Redesigning a two-helix face against a GatB/YqeY domain

The target is a GatB/YqeY domain-containing protein from the Terrabacteria group, and the sequence shown may be one domain of it. The family shares its name with GatB, a subunit of the bacterial enzyme that amidates mischarged tRNA.

Target sequence: MSLLERLTADMKEAMKAKEAGKVRLSTIRMAKSAIKNAEIEKKRELTEEEIIEVIAREVKQRRDAMEEYRKAGREDIVQQLEAEVAVLLPYLPEQLDENQLRQLIQEAIAATGAQGPKEMGKVMGYLMPKIKGRADGKLVNHLVKEYLG

The binder is a 93-residue minibinder built from helices.

Starting design: MEKKTLEELLEEMREIAEKAKDYEEGREDMEEVLETLEEGEELTAEMLEEMLEAFNDKLFYLIENQEDSDLIKLFAKFADIFNQFYEAFEEEQ

A model of the two together, with the target as the first chain:
């Protein structure tokens, strides 16, 4: 079952749950809307990997907003955003931890033969398809800089 | 296994920049590099190294902000070819 088919099926299940499915329903609708907007911008249907990236970006945006609302004392909004993130996370692949990222970065450096920061482009070209939707870009950048120097 | 010429590497970079032209973010970075390489005054290896470093910093920025993965892919490939240009230029010095 494709990811879009899963989202559609899960939306129908959320509708059947009435009040108990309300957050799940609205969150899936927002995710499908974000996918549709991306399709309009690219002027084509998204691949499975591109849908994963859209959903990962939706999670990132909510987590960034949660941090800001926590600082403002708005725990009610933080709780709502947490619930939305919990709805979205099952659609993403298992996230890589730091040790798994280090292994992939070391593999990328070995496979490309990169010896320094000037060869960043070929390292990232090798690495990005393998970590797409599974890793925090800030952590990736930090670790790549650590290994390339 | 034939080494690519500076002109062949420039052409590859032009092709990547053309593919990237529909993206607002980062298009100007590629165009600025190409303008310098094609129309610049006397190039030095140090100048190219600084330009490559700046371009790679932009690539890190795009990744950190989770920009469009098609754009990131084009940037990564442009950076790789630009490094090959730098290496070929340095060998001719």
């Amino acid at each position: 079952m494709s990811l879009l088919e899963r989202l559609t099926a899960d939306m129908k299940e959320a509708m059947k749950a009435k009040e108990a499915g309300k957050v799940r329903l609205s969150t899936i609708r927002m995710a499908k809307s974000a996918i549709k907007n991306a399709e309009i911008e690219k002027k084509r249907e998204l691949t499975e990997e591109e849908i994963i990236e859209v959903i990962a970006r939706e999670v990132k945006q909510r987590r960034d907003a949660m941090e800001e609302y926590r600082k403002a004392g708005r725990e009610d909004i933080v709780q709502q955003l947490e619930a939305e993130v919990a709805v979205l996370l099952p659609y993403l692949p298992e996230q890589l931890d730091e040790n798994q990222l280090r292994q992939l970065i070391q593999e990328a450096i070995a496979a490309t033969g990169a010896q320094g920061p000037k060869e960043m482009g070929k390292v990232m070209g090798y690495l990005m398809p393998k970590i797409k939707g599974r890793a925090d870009g800030k952590l990736v950048n930090h670790l790549v800089k650590e290994y390339l120097g | 296994m034939e080494k690519k010429t500076l002109e062949e590497l420039l052409e590859e970079m032009r092709e990547i920049a053309e593919k990237a032209k529909d993206y607002e973010e980062g298009r100007e970075d590629m165009e600025e590099v190409l303008e310098t390489l094609e129309e610049g005054e006397e190039l030095t290896a140090e100048m190219l190294e600084e330009m490559l470093e700046a371009f790679n910093d932009k690539l890190f920025y795009l990744i950190e902000n989770q920009e469009d993965s098609d754009l990131i892919k084009l940037f990564a490939k442009f950076a790789d070819i630009f490094n090959q240009f730098y290496e070929a230029f340095e060998e001719e010095q």

The site on the target is largely helical. Its middle is nonpolar, with M120, M124 and M128 alongside the small residues G121 and G125. Around this strip lie many positive charges: K42, R57, K60, K118, K122, K138 and K145. Two acids, E50 and E53, sit near K42, and N141 offers polar contacts.

The binder meets this surface with helix 3, helix 4 and the loop between them. On helix 3, L59, F60 and I63 cover the target's methionines, while E49 pairs with K118 and E64 lies against K138. In and beside the loop, D68 and D70 face K42. On helix 4, A76 touches M124, and N83 and Y86 rest on K118.

Structures and binding changes alike are computed by a predictive model, not measured, so whether any of these designs really binds is unknown. Each trial is compared with the baseline, meaning the best design so far.

1. Does E64→K sacrifice binding strength? Prediction: yes, a great deal of it is sacrificed, and the baseline stays as it is. E64 sits on helix 3 of the binder, where its acidic side chain lies against the target's K138. Lysine reverses that charge. The model no longer settles on a reliable placement, so the new contacts cannot be read. A likely reason is that a positive side chain is poorly suited to a spot beside another positive one.

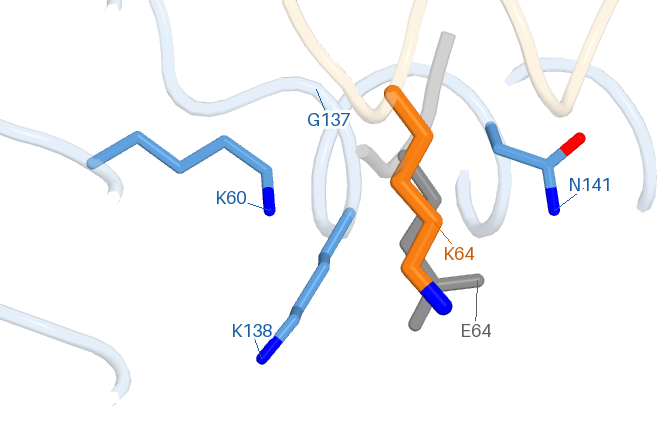
Close-up of E64→K, with the old side chain gray, the new one orange, and target residues K60, G137, K138 and N141 blue. These views use one predicted model apiece and draw its polar contacts as dashes; the text goes by what most predictions agree on, which may be fewer bonds.

2. If we make I72→W, do we lose affinity? Prediction: yes, affinity falls sharply, and the substitution is not kept. I72 is on helix 4 of the binder and only grazes the target's M128. Tryptophan puts a much larger aromatic side chain there. The variant's placement is uncertain, so its contacts give no explanation; the added bulk may be hard to accommodate.

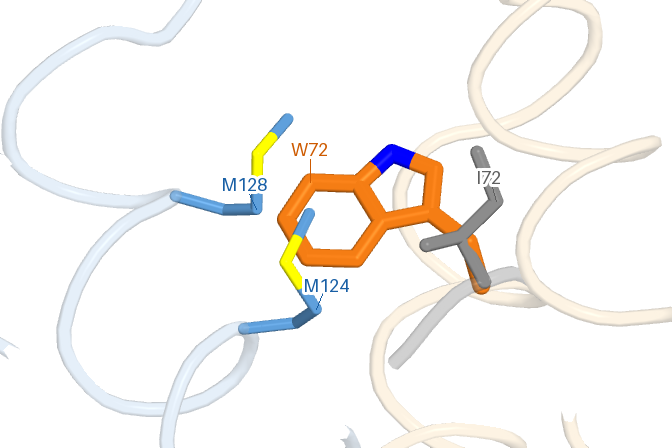
Close-up of I72→W, with target residues M124 and M128.

3. Consider I72→M. Does it raise, lower, or preserve binding to the target? Prediction: it lowers it, clearly though less drastically than tryptophan at the same position, and the baseline is unchanged. The methionine makes fuller contact with the target's M128 than I72 does. Elsewhere, L59 reaches M120, E64 hydrogen-bonds to N141, and the backbone of Q66 hydrogen-bonds to R57, while F60 loses its contact with M124. That is more gained than lost, so the contacts do not explain the decline. More touching is not always better.

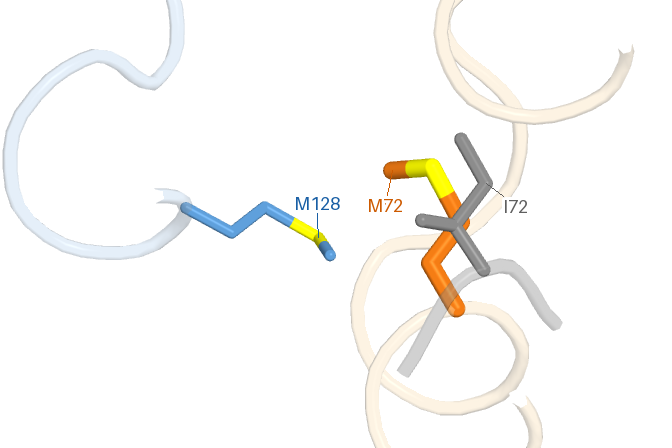
Close-up of I72→M, with target residue M128.

4. Does the pair E49→K and A79→V impair binding of this binder to the target? Prediction: yes, binding is badly impaired, and neither substitution is carried forward. E49, on helix 3, forms a salt bridge with the target's K118. A79, on helix 4, lies at the edge of contact with G121. Lysine at 49 sets positive against positive, which plausibly contributes to the loss. Valine at 79 adds bulk near a glycine, and the trial cannot separate the two effects. The model gives no dependable placement for the pair.

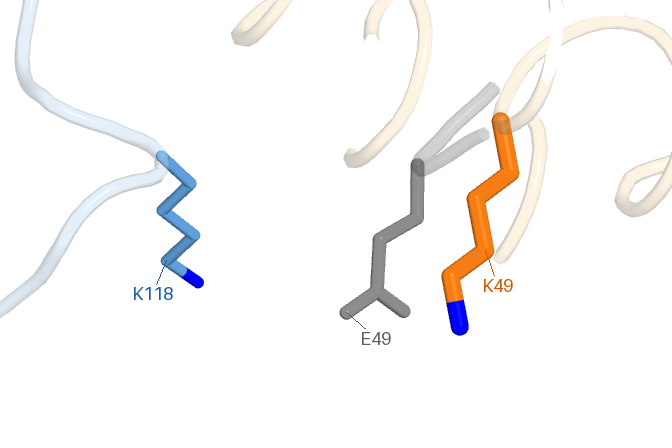
Close-up of E49→K, with target residue K118.

5. Suppose Q66→K and Y86→W were present together. Would this binder become a poorer binder of the target? Prediction: yes, a much poorer one, so the baseline stands. Q66, in the loop, is neutral and rests on the target's K60; Y86, on helix 4, lies against K118. The first substitution brings a positive charge towards K60, a probable source of repulsion. The second swaps one aromatic ring for a larger one that lacks the hydroxyl. With the variant's placement unclear, the blame cannot be divided.

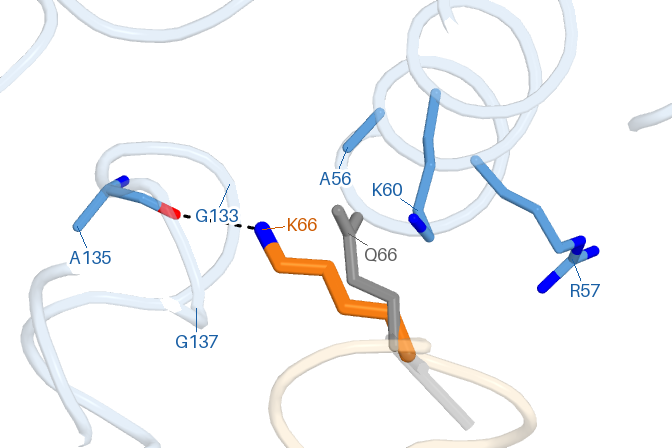
Close-up of Q66→K, with target residues A56, R57, K60, G133, A135 and G137.

6. Does S69→Y confer improved recognition of the target? Prediction: yes, recognition improves, and Y69 joins the baseline. S69 opens helix 4 and hydrogen-bonds to the target's E53. Tyrosine keeps a hydrogen bond to E53, now through its backbone, and its side chain spreads over E53, M128, P129 and K132. I72 also makes fuller contact with M128. There is a cost, since D70 loses its salt bridge with K42 and D68 comes close to the like-charged E53. The likely gain is the broad aromatic surface laid over M128 and P129, which the small serine leaves uncovered.

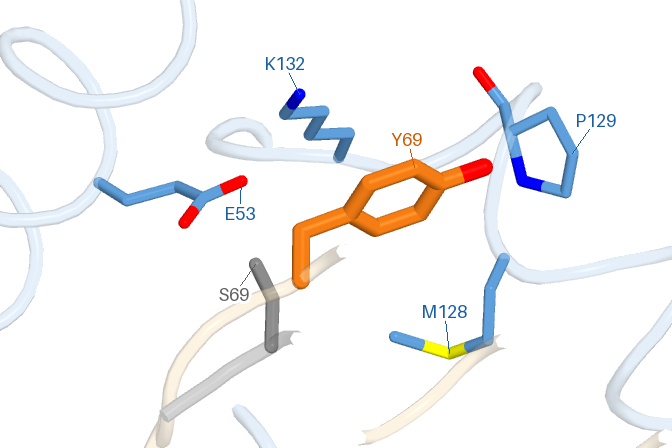
Close-up of S69→Y, with target residues E53, M128, P129 and K132.

7. Does F60→N sacrifice binding strength? Prediction: yes, strength is plainly sacrificed, and F60 is retained. This helix 3 residue touches the target's M120, M124, N141 and K145, and its backbone hydrogen-bonds to N141. Asparagine keeps the backbone bond and the contact with N141 but loses M120, M124 and K145. New contacts from E64 to N141 and from A76 to G121 do not make up for this. A short polar side chain probably cannot replace the nonpolar cover over the two methionines.

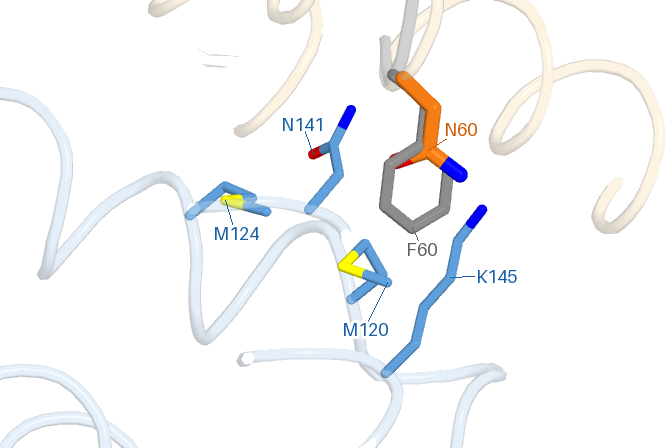
Close-up of F60→N, with target residues M120, M124, N141 and K145.

8. If we make D68→Y, do we lose affinity? Prediction: yes, affinity falls by a clear margin, and D68 remains. In the loop, D68 forms a salt bridge with the target's K42, although E50 and E53 are uncomfortably near. Tyrosine removes that like-charge strain and lies against K42 and E53, but it carries no charge to pair with the lysine. Nearby, I63 exchanges M128 for V140, and A76 touches G121. The lost salt bridge is the likeliest reason for the decline.

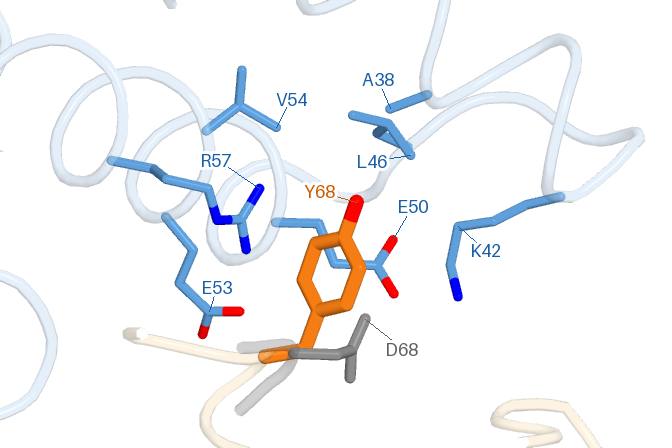
Close-up of D68→Y, with target residues A38, K42, L46, E50, E53, V54 and R57.

9. Consider E49→F with N65→Q. Does the pair raise, lower, or preserve binding to the target? Prediction: it lowers it severely, and both original residues stay. E49 again gives up its salt bridge with the target's K118, this time to an uncharged aromatic ring. N65, at the far end of helix 3, only brushes R57, and glutamine is a slightly longer version of it. Losing the acid opposite K118 is the more obvious concern, but the substitutions arrive together and the variant's placement is not trustworthy.

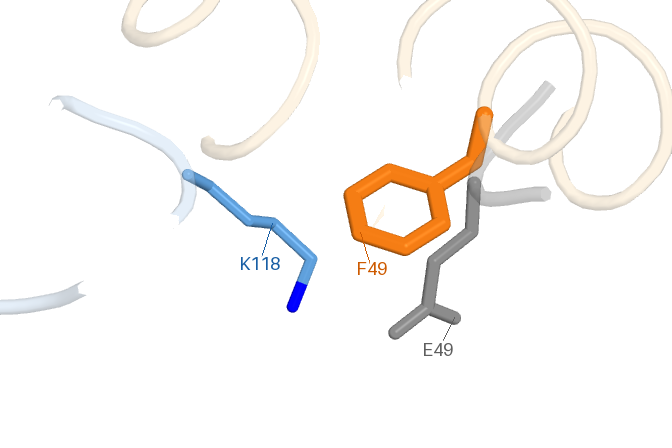
Close-up of E49→F, with the variant laid onto the earlier design's pose and target residue K118 shown.

10. Does the pair A76→P and N83→V impair binding of this binder to the target? Prediction: yes, very strongly, so the baseline is kept. Both residues are on helix 4: A76 touches the target's M124, and N83 rests on K118. Proline tends to disrupt the middle of a helix, which may disturb the whole face that helix 4 presents. Valine at 83 also replaces a polar side chain with a nonpolar one beside a lysine. No clear placement emerges, and the separate contributions remain unknown.

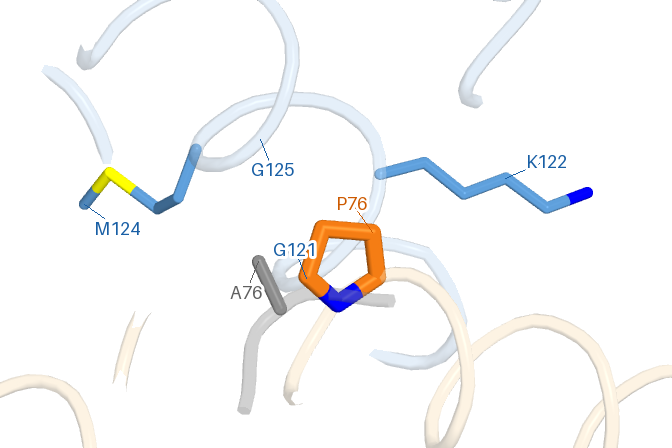
Close-up of A76→P, with target residues G121, K122, M124 and G125.

11. Suppose L52→P and A76→V were present together. Would this binder become a poorer binder of the target? Prediction: yes, a far poorer one, and neither is adopted. L52, on helix 3, covers part of the target's K118, and A76 touches M124 from helix 4. Here the proline falls in helix 3, where it may well disrupt the helix. Valine at 76 is bulkier than alanine and could crowd M124. The model's placement is again unreliable, so neither substitution can be singled out.

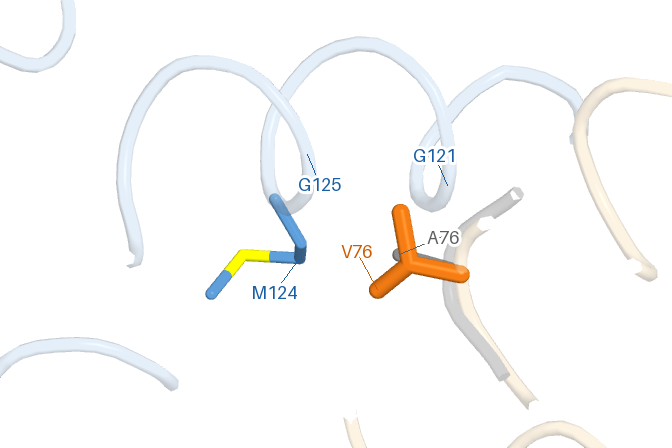
Close-up of A76→V, with target residues G121, M124 and G125.

12. Does E67→Q confer improved recognition of the target? Prediction: no; recognition is essentially unaffected, and E67 is left in place. This loop residue just reaches the target's R57, and glutamine does the same. The side chains are similar in size but differ in charge. With so slight a contact, the charge probably has little to act on here.

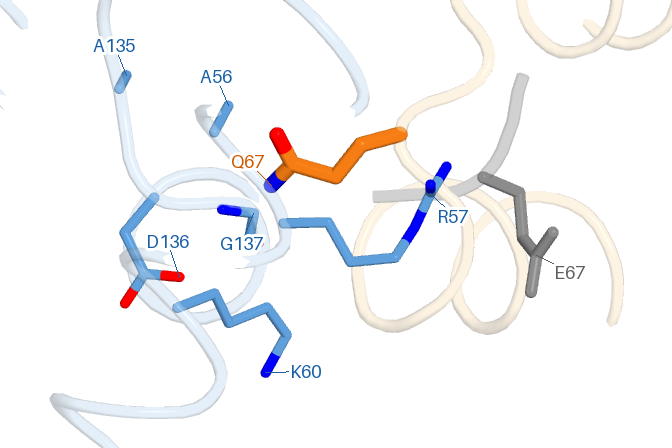
Close-up of E67→Q, with target residues A56, R57, K60, A135, D136 and G137.

13. Does E64→H sacrifice binding strength? Prediction: yes, a large part of it, and E64 stays. The acid on helix 3 faces the target's K138, and histidine does not supply its negative charge. Lysine at this position also fares far worse, so both results fit a need for an acid here. The variant's placement is too uncertain to show which contacts change.

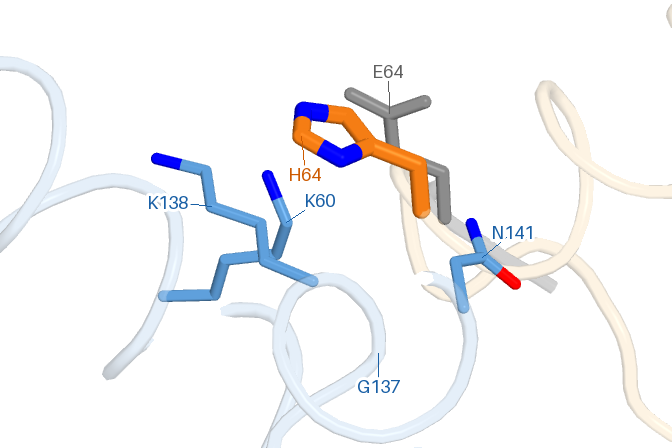
Close-up of E64→H, with target residues K60, G137, K138 and N141.

14. If we make Y23→F, do we lose affinity? Prediction: no, affinity is kept at about the same level, and the baseline does not change. Y23 lies in a loop away from the main face and scarcely meets the target's K42. Phenylalanine differs only by lacking the hydroxyl, and it makes no lasting contact. Losing so marginal a touch would be expected to matter little.

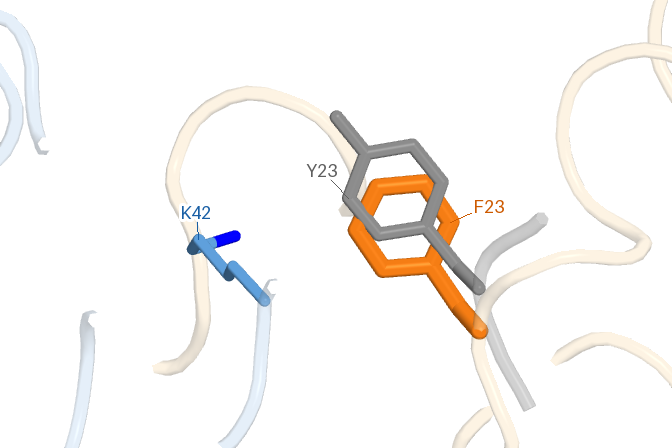
Close-up of Y23→F, with target residue K42.

15. Consider K73→M. Does it raise, lower, or preserve binding to the target? Prediction: it raises it, and M73 enters the baseline beside Y69. K73, on helix 4, has no lasting contact with the target. Methionine lies against G125 and P129, extending the nonpolar cover one helical turn beyond Y69. The probable benefit is a nonpolar side chain facing a nonpolar patch, where the charged lysine finds no partner.

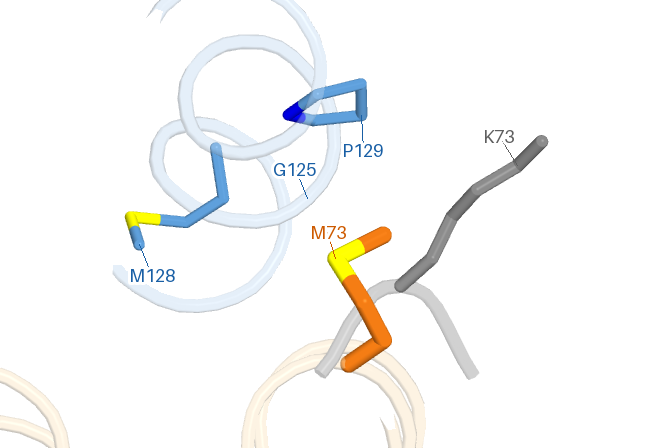
Close-up of K73→M, with target residues G125, M128 and P129.

16. Does the pair F60→M and I63→V impair binding of this binder to the target? Prediction: no, it improves binding, and both substitutions are carried forward. On helix 3, M60 keeps the contacts with the target's M120, M124, N141 and K145 and adds V144, though the backbone hydrogen bond to N141 is lost. V63 holds M124 and M128 and gains V140, while giving up G137 and N141. Nearby, E64 hydrogen-bonds to N141 and touches G137, and the side chain of Q66 hydrogen-bonds to the backbone of G137. Both replacements stay nonpolar, which suits the methionines, but the gain belongs to the pair.

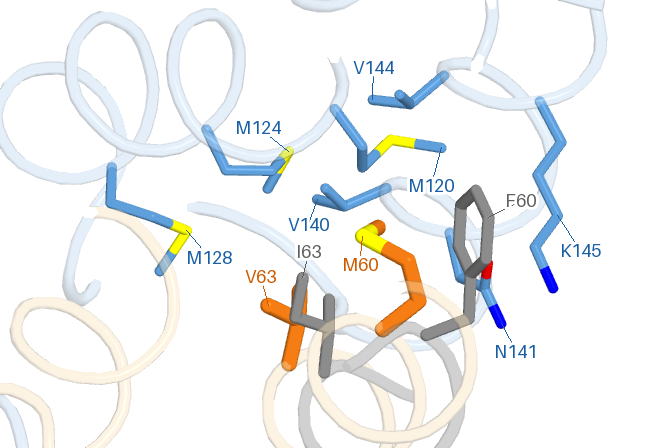
Close-up of F60→M and I63→V, with target residues M120, M124, M128, V140, N141, V144 and K145.

17. Suppose E39→N were present. Would this binder become a poorer binder of the target? Prediction: no, about as good as before, so E39 remains. It sits on helix 2, away from the interface, and neither glutamate nor asparagine has a lasting contact with the target. A neutral outcome is what that distance would suggest.

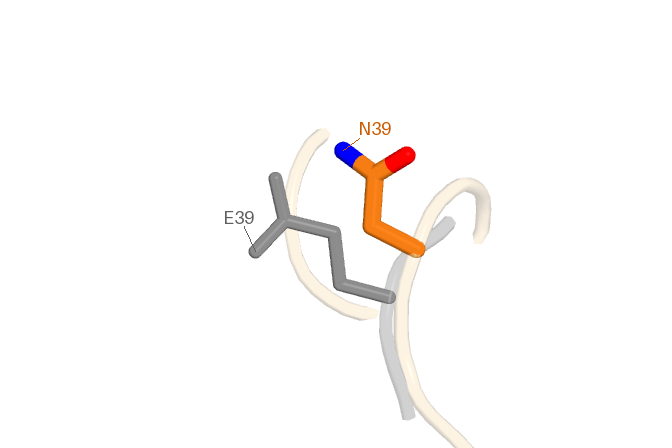
Close-up of E39→N, with no target residue close enough to be drawn.

The overall best is therefore the baseline after trial 16, carrying S69→Y, K73→M, F60→M and I63→V. It is predicted to bind far better than the starting design, with a confidently modelled interface.

Final design: MEKKTLEELLEEMREIAEKAKDYEEGREDMEEVLETLEEGEELTAEMLEEMLEAFNDKLMYLVENQEDYDLIMLFAKFADIFNQFYEAFEEEQ

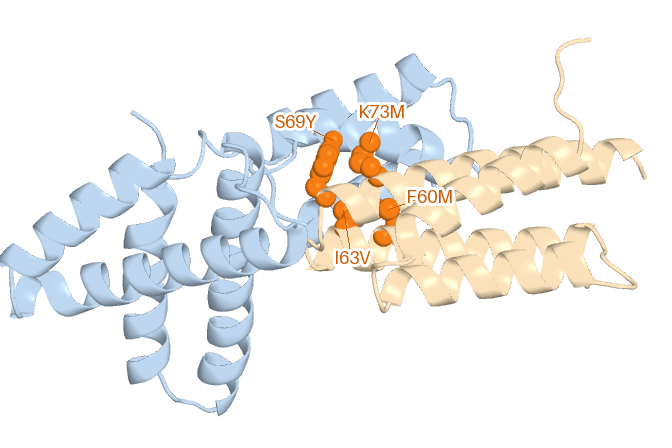
The whole final complex, with the target pale blue, the binder pale orange, and the side chains that differ from the start as orange spheres.

What this target wants, as far as the predictions go, is a nonpolar centre framed by acids. The centre is carried by positions 59, 60, 63, 69, 73 and 76, which cover M120, M124, M128, G125 and P129. Position 60 favors a long nonpolar side chain over asparagine. Methionine there is favored together with valine at 63, not proven alone. Position 69 favors a broad aromatic, and 73 favors methionine over an unpaired lysine. At 72, isoleucine is preferred to both methionine and tryptophan, for reasons the contacts leave open.

Around the centre, the predictions favor acids facing the target's lysines: E64 towards K138 and D68 towards K42. E49 opposite K118 looks equally valuable, though it is tested only in pairs. Positive charge at 64 is predicted to be costly, and at 49 or 66 it is suspect. Proline within helix 3 or helix 4 is best avoided, and small A76 is best left alone, with the same caution about paired tests. Positions 23, 39 and 67 tolerate the conservative changes tried, so they offer little leverage on predicted binding.